Minibinder variants against an MpsC domain protein

The target is a Na+-translocating membrane potential-generating system MpsC domain-containing protein from Eubacteriales, possibly just one domain of it. Its site is a helical surface of hydrophobic and charged side chains with adjoining loops. The 69-residue binder meets it with two helices and an extended tail. All structures and binding outcomes here come from computation, not measurement.

Target sequence: MMRIGKIEKPTFEQFKQHFLTTVCDITGQTPATDTNWVEIGDSETRERIIKEFVRKMEQQYTLEIVLKSPLNNKSGTIEGVVGELYHIFSTMFLVEVINSKIRTGERRLEI

Starting binder: SLERQRARAEARMEKLIARLDAGEETDDLMREINRNLKLIAELNMAFFKAQNGGRDGSFHFEVRIKLLE

The predicted pose of the binder on its target:
Amino acid sequence: MMRIGKIEKPTFEQFKQHFLTTVCDITGQTPATDTNWVEIGDSETRERIIKEFVRKMEQQYTLEIVLKSPLNNKSGTIEGVVGELYHIFSTMFLVEVINSKIRTGERRLEI
Amino acid sequence: SLERQRARAEARMEKLIARLDAGEETDDLMREINRNLKLIAELNMAFFKAQNGGRDGSFHFEVRIKLLE
Repeated sequence: MMRIGKIEKPTFEQFKQHFLTTVCDITGQTPATDTNWVEIGDSETRERIIKEFVRKMEQQYTLEIVLKSPLNNKSGTIEGVVGELYHIFSTMFLVEVINSKIRTGERRLEI
Repeated sequence: SLERQRARAEARMEKLIARLDAGEETDDLMREINRNLKLIAELNMAFFKAQNGGRDGSFHFEVRIKLLE
């Protein structure tokens, strides 16, 4: 069970929908997910999308998310970019789930 | 392939977590969980670097998630 306290991990579809909503909020359009990520806008616009998406996820799931990555320049479709981000999110969410069950910092998982 | 390795590691993690949820809190299990998590993180990074043209010397990638409550 993927839960931290009362917070359950979003499904990929929920995660993707949050991302697409953010794209729409910033660009005014909801592109097809097979659209190339770099075609959504310039690098600054894509960076705004990522930062706003992270902020939205932090608020929705009561999390602190540190994301330092050149995701605004990642190649691939929106579906591909979101999918890879979800893999990372899921892994880090799992780390926090496991860490919430252990007693000492000496066993804390850090990756 | 990296994709298959990641899929296998993710499937293994599900089984390890099920053992933890069933109450098996042993040093051996935690060691396996830690090892498998590190593998998944390395595969995630390798996948991102490969898709960004294999640039890894100056590539900085940091993701952390913390429960605020």

Each step alters the parent, the best design so far, and its changes carry forward only if computed binding goes up.

Step 1, I17F + F48W + R64I, leaves computed binding about level. Binder Phe17 adds contact with target Val97 and Lys101, but Trp48 loses target Ile88 and Ile64 loses the backbone hydrogen bond to target Val66. The binder moves, and gains and losses may cancel.

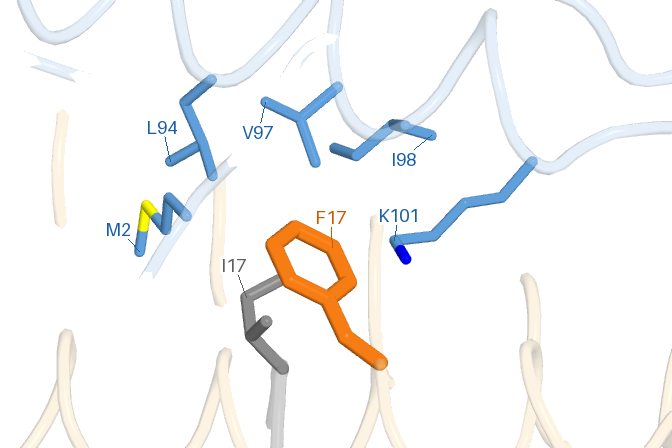
I17F near target Leu94, Val97, Ile98 and Lys101, with the old side chain gray, the new one orange and target residues blue. Each close-up shows one of several predicted models, with close polar atoms joined by dashes; the text goes by what most predictions agree on, which may be fewer bonds.

Step 2 is I33L, and computed binding holds steady. Either isomer on the binder's second helix rests against target Ile98.

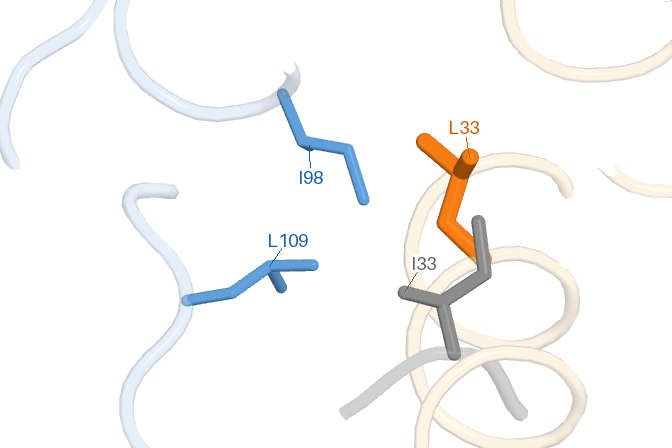
I33L beside target Ile98 and Leu109.

With E10K + D21L + L68M in step 3, computed binding goes down sharply. No reliable bound arrangement emerges, so contacts cannot assign blame. Leucine cannot keep binder Asp21's salt bridge to target Lys101, but that alone need not explain the fall.

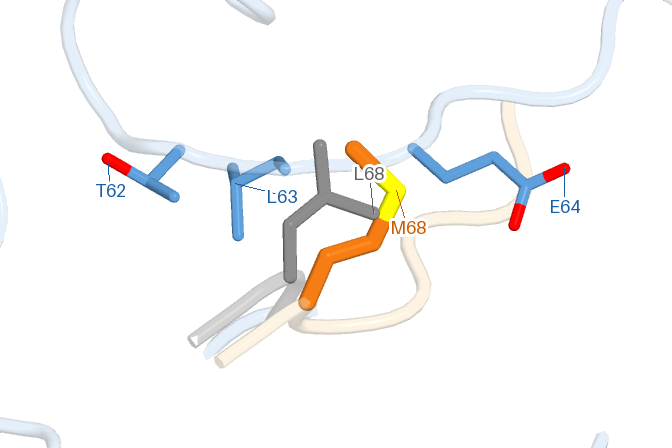
L68M with target Thr62, Leu63 and Glu64.

Step 4 makes G57N + S58Y + L68R, and computed binding goes up. Binder positions 57 and 58 have no lasting contact before or after, and Arg68 keeps only target Thr62. The tail forms new backbone hydrogen bonds, from Glu62 to target Val66 and from Arg64 to target Glu64. This altered pairing may be the benefit, though no single change can be credited. The variant becomes the parent.

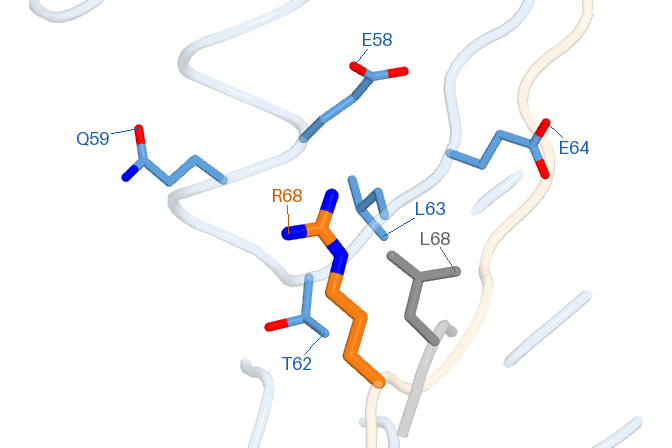
L68R near target Thr62, Leu63 and Glu64.

In step 5, M30E + L37V + F48H, computed binding goes down. Binder Glu30 forms a salt bridge with target Arg107 but leaves Ile102, and the shorter Val37 only grazes target Val95. Binder His48 gives up target Glu84, His87 and Ile88 for a hydrogen bond to Lys74. The new polar contacts apparently do not repay the lost packing.

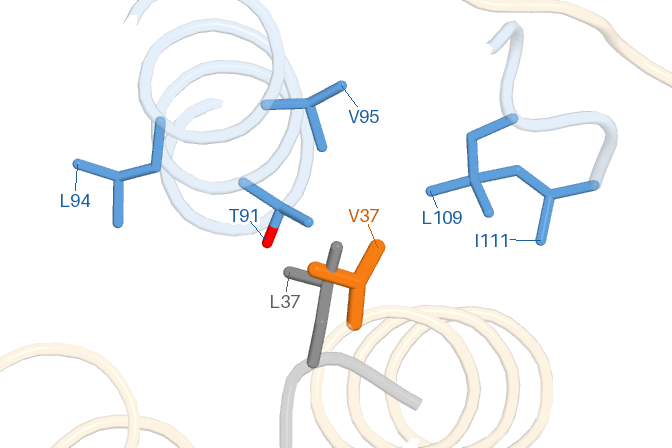
L37V among target Leu94, Val95, Leu109 and Ile111.

R6N + I17E + E62V, step 6, takes computed binding down. Binder Asn6 loses the hydrogen bond to target His87, and Val62 loses both the salt bridge to target Lys68 and the backbone bond to target Val66. Binder Glu17 pairs with target Lys101 but puts a charge against hydrophobic Ile98, probably a further cost.

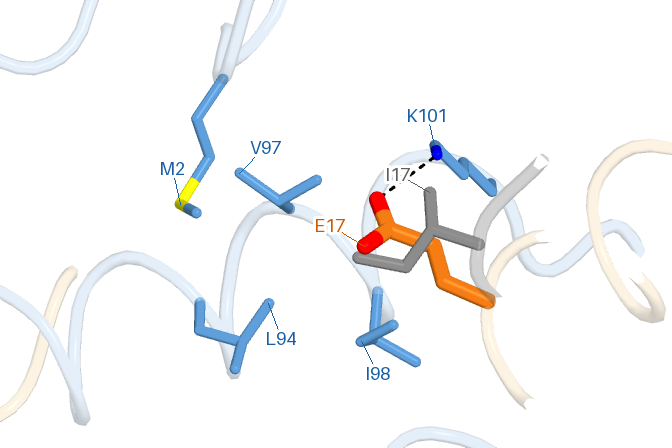
I17E beside target Ile98 and Lys101.

Step 7, N44K + I65S + R68L, makes little difference to computed binding. Binder Lys44 trades a hydrogen bond to target Thr91 for contact with His87. In the tail, Ser65 has less hydrophobic contact but gains a backbone hydrogen bond to target Glu96, while Leu68 lies against target Asn99 and Ser100.

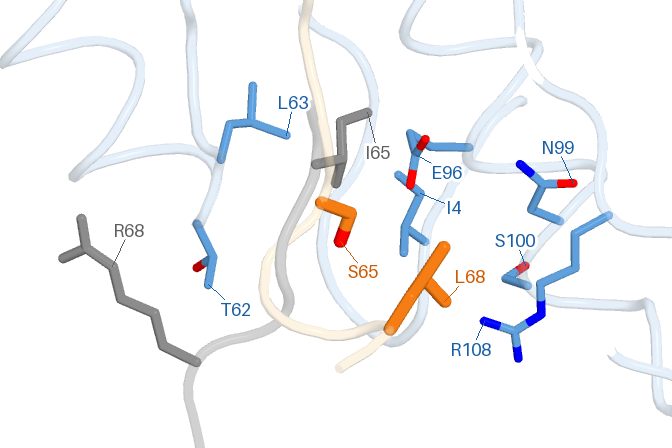
I65S + R68L with target Ile4, Glu96, Asn99 and Ser100.

Step 8 brings D21Q + L37M + E62S, and computed binding drops. Binder Met37 reaches more of the target, including Thr91 and Leu94, but Gln21 and Ser62 forfeit the salt bridges to target Lys101 and Lys68. Those losses, with the backbone bond to target Val66, may outweigh the extra packing.

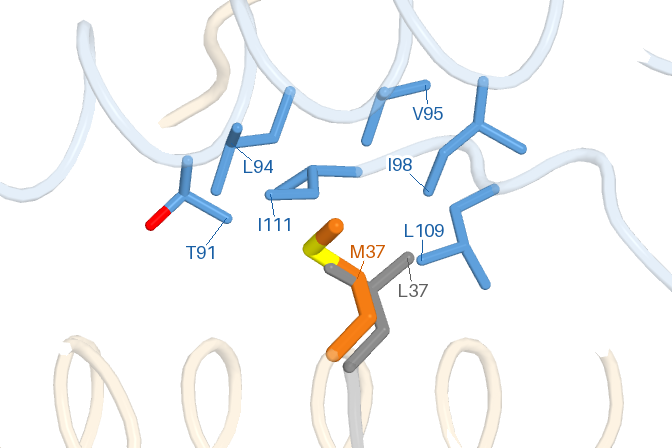
L37M among target Thr91, Leu94, Val95 and Leu109.

After E25W + D27I + E62V in step 9, computed binding goes far down, and the binder cannot be placed reliably. In the parent, Glu25 and Asp27 pair with target Arg107, and Glu62 with target Lys68. Replacing all these acids with hydrophobic residues at once is a plausible cause.

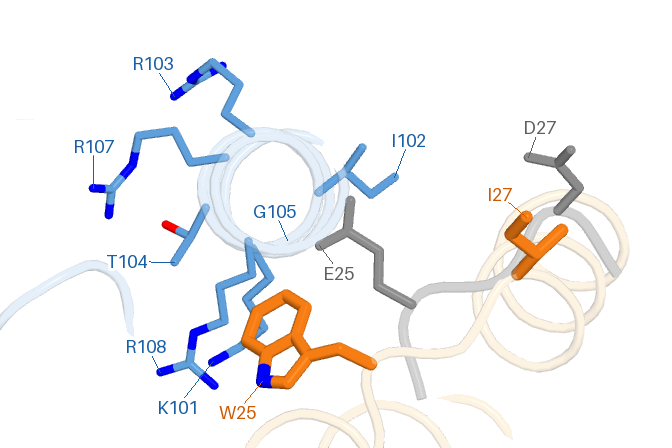
E25W + D27I near target Ile102, Arg103 and Arg107.

Step 10 is I65S alone, and computed binding goes up. Binder Ser65 lets go of target Leu63 and Phe93, stays by Ile4 and bonds through its backbone to target Glu96. Binder Phe59 also gains a backbone hydrogen bond to target Glu84, so the smaller side chain may let the tail settle better. This is the new parent, and it suggests that the other changes in step 7 masked a gain.

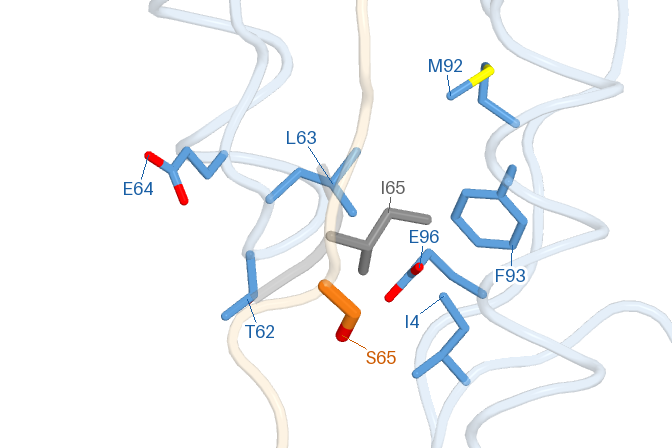
I65S with target Ile4, Leu63, Phe93 and Glu96.

With E25H + N57S + F61L in step 11, computed binding is essentially unchanged. Binder Leu61 keeps much of phenylalanine's hydrophobic seat, at target Ile65, Leu67 and Ile88, and Ser57 adds a hydrogen bond to target Asn73. Binder His25 loses glutamate's polar bonds to target Arg103, Thr104 and Arg107, which therefore seem dispensable.

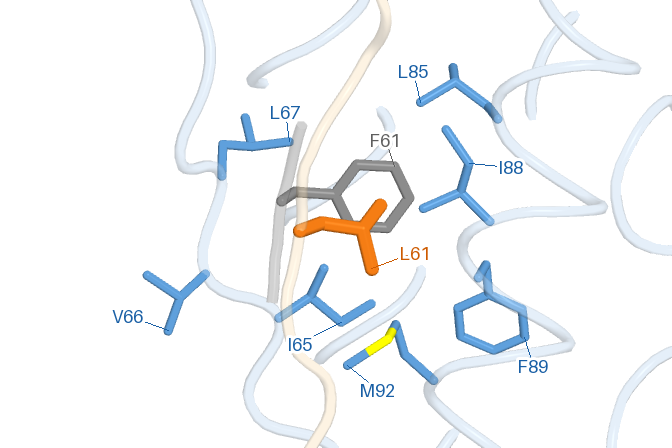
F61L among target Ile65, Leu67, Ile88 and Met92.

Step 12, N44K + F48M + R64P, sends computed binding down. Binder Lys44 still bonds to target Thr91, and Met48 keeps target Glu84 and His87 but loses Ile88. Proline has no backbone NH to donate, and binder Pro64 loses the backbone pairing with target Glu64 as the binder repositions. It is a likely culprit, though not isolated.

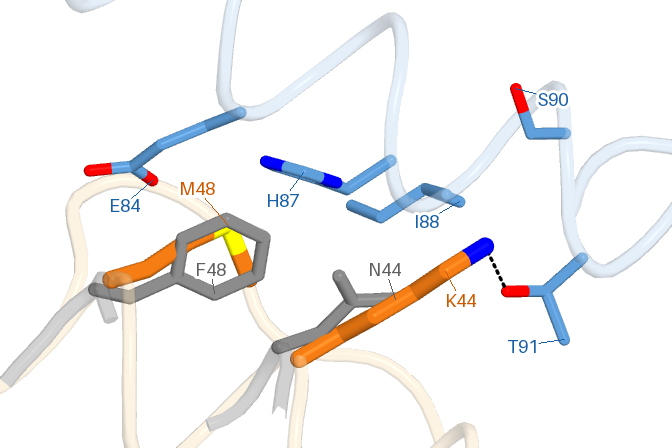
F48M + N44K beside target Glu84, His87, Ile88 and Thr91.

In step 13, I17L + L20F + R64Q, computed binding falls steeply. The parent's Ile17 and Leu20 both lie against target Lys101, where differently shaped side chains might fit poorly. Without a trustworthy model of the complex, the cause stays open.

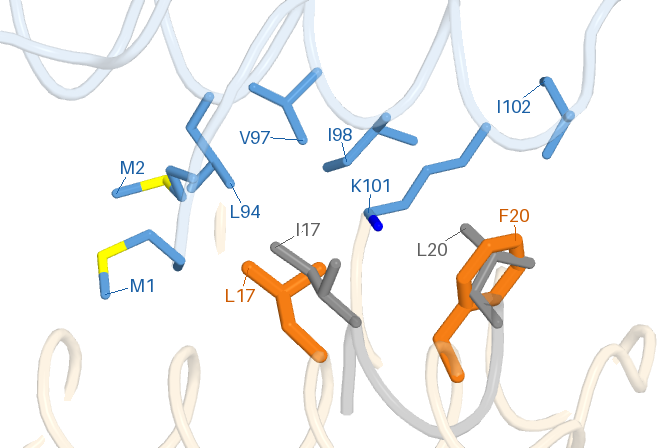
I17L + L20F near target Leu94, Ile98 and Lys101.

R55P + F59N + K66R, step 14, keeps computed binding about the same. The binder sits differently, and its Pro55 loses a hydrogen bond to target Ser75. Binder Asn59 leaves target Leu71, Val81 and Leu85 but hydrogen-bonds to target Lys68, Ser69 and Glu84. Binder Arg66 swaps backbone pairing with target Thr62 for a salt bridge to Glu110. Here new polar contacts may compensate.

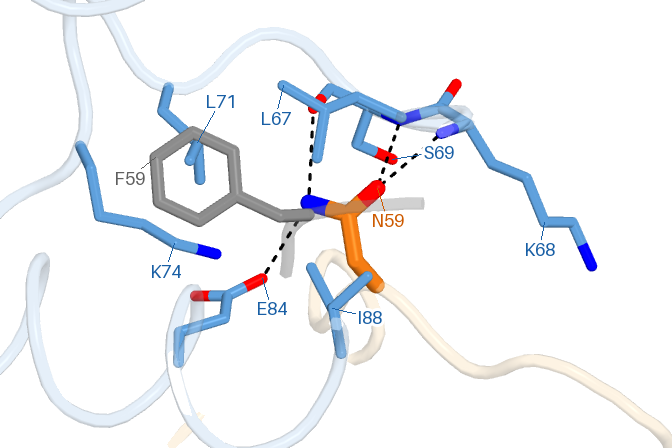
F59N with target Lys68, Ser69, Leu71 and Glu84.

Step 15 makes R6T + Y58N + F61M, and computed binding goes down. Binder Thr6 no longer reaches target His87, Asn58 loses tyrosine's contact with target Glu84, and Met61 loses target Leu85. Each side chain is smaller, and the losses may add up.

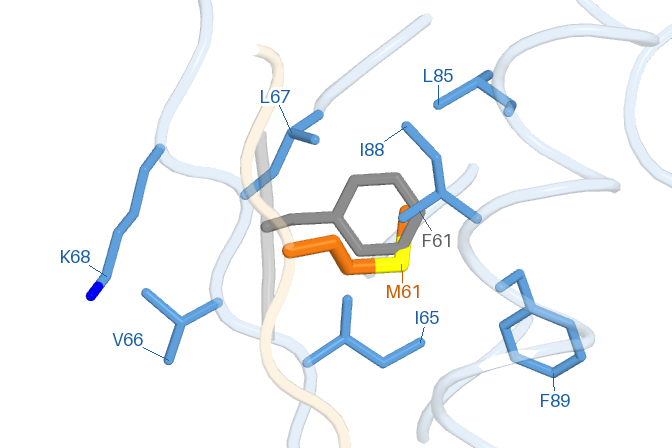
F61M among target Ile65, Leu67, Leu85 and Ile88.

With F59P + R64P + L67S in step 16, computed binding goes down a long way. All three binder positions disengage: 59 from the pocket around target Val81 and Leu85, 64 from the backbone of target Glu64, and 67 from target Ile4 and Ile7. The tail probably cannot spare packing and backbone bonds together.

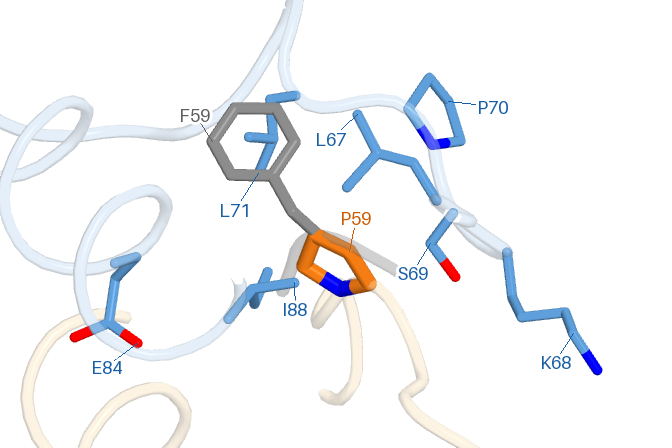
F59P near target Leu71, Glu84 and Ile88.

Step 17 is E25L + F48M + R68L, and computed binding goes up. The binder resettles, with Leu25 exchanging a polar network for contact with target Gly105, Glu106 and Leu109. Binder Met48 keeps phenylalanine's partners, and Leu68 meets target Ile98 and Ile102 where arginine had no stable partner. Better hydrophobic coverage is a reasonable explanation, though the changes are not separated. All three pass into the parent.

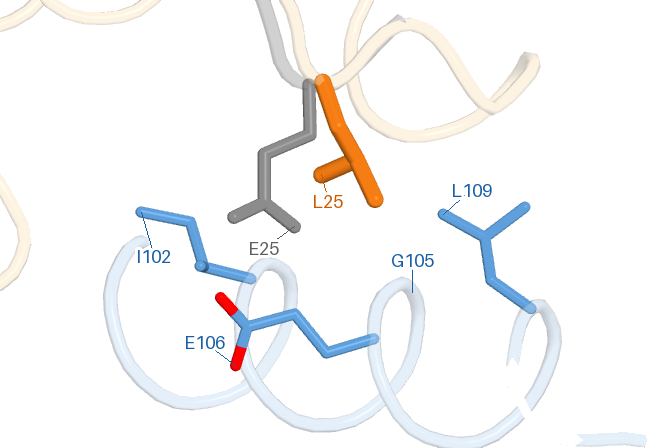
E25L with target Gly105, Glu106 and Leu109, the old binder overlaid on the new pose.

In step 18, D21W, computed binding stays much where it was. Binder Trp21 gives up the salt bridge to target Lys101 but lies against that residue and target Met1 and Val97, so packing may stand in for charge pairing.

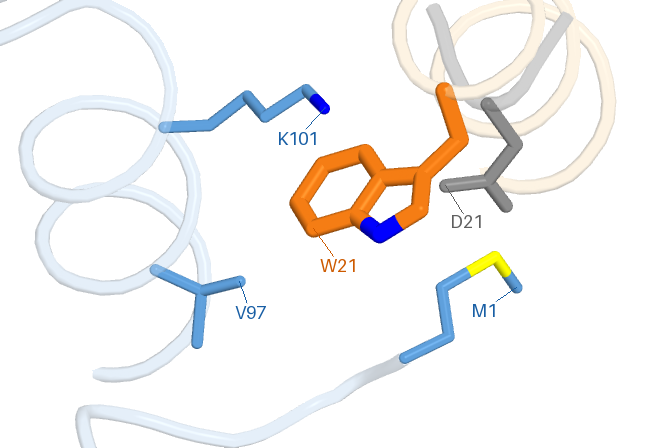
D21W with target Met1, Val97 and Lys101, the old binder overlaid on the new pose.

The best design overall comes from step 17, with computed binding far above the start. It carries E25L + F48M + G57N + S58Y + I65S, with binder position 68 back at leucine.

Final binder: SLERQRARAEARMEKLIARLDAGELTDDLMREINRNLKLIAELNMAFMKAQNGGRDNYFHFEVRSKLLE

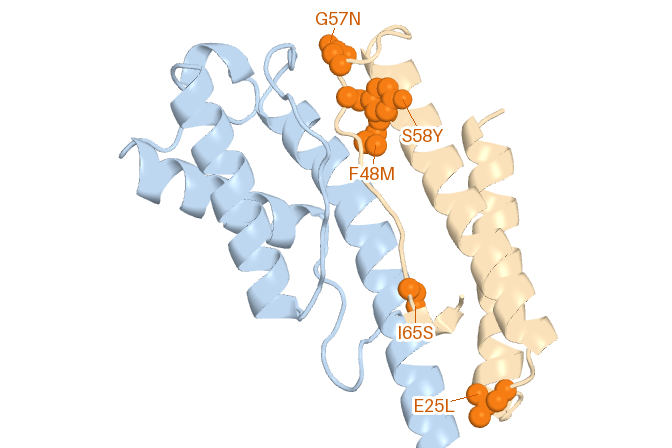
The final complex, with the target pale blue, the binder pale orange and side chains that differ from the start as orange spheres.

The predictions favor a binder that covers target Leu94, Val95, Ile98 and Ile102 with hydrophobic side chains, here Met13, Ile17, Leu20, Met30, Ile33, Leu37, Leu67 and Leu68. Binder Leu25 extends that cover to target Leu109, while Met48, Phe59 and Phe61 gather around target Ile88. The favored polar pairs are binder Arg6 with target His87, Asn44 with target Thr91, and Glu62 with target Lys68. Binder position 21 accepts aspartate or tryptophan, and position 65 does better with small, polar serine than with isoleucine.

The tail is best left able to pair with the target's backbone, as binder His60 and Glu62 do. The predictions argue against proline at binder position 64, shortening Arg6, removing several salt bridges together, and thinning the second helix's hydrophobic face, although each of these warnings rests on changes made in combination.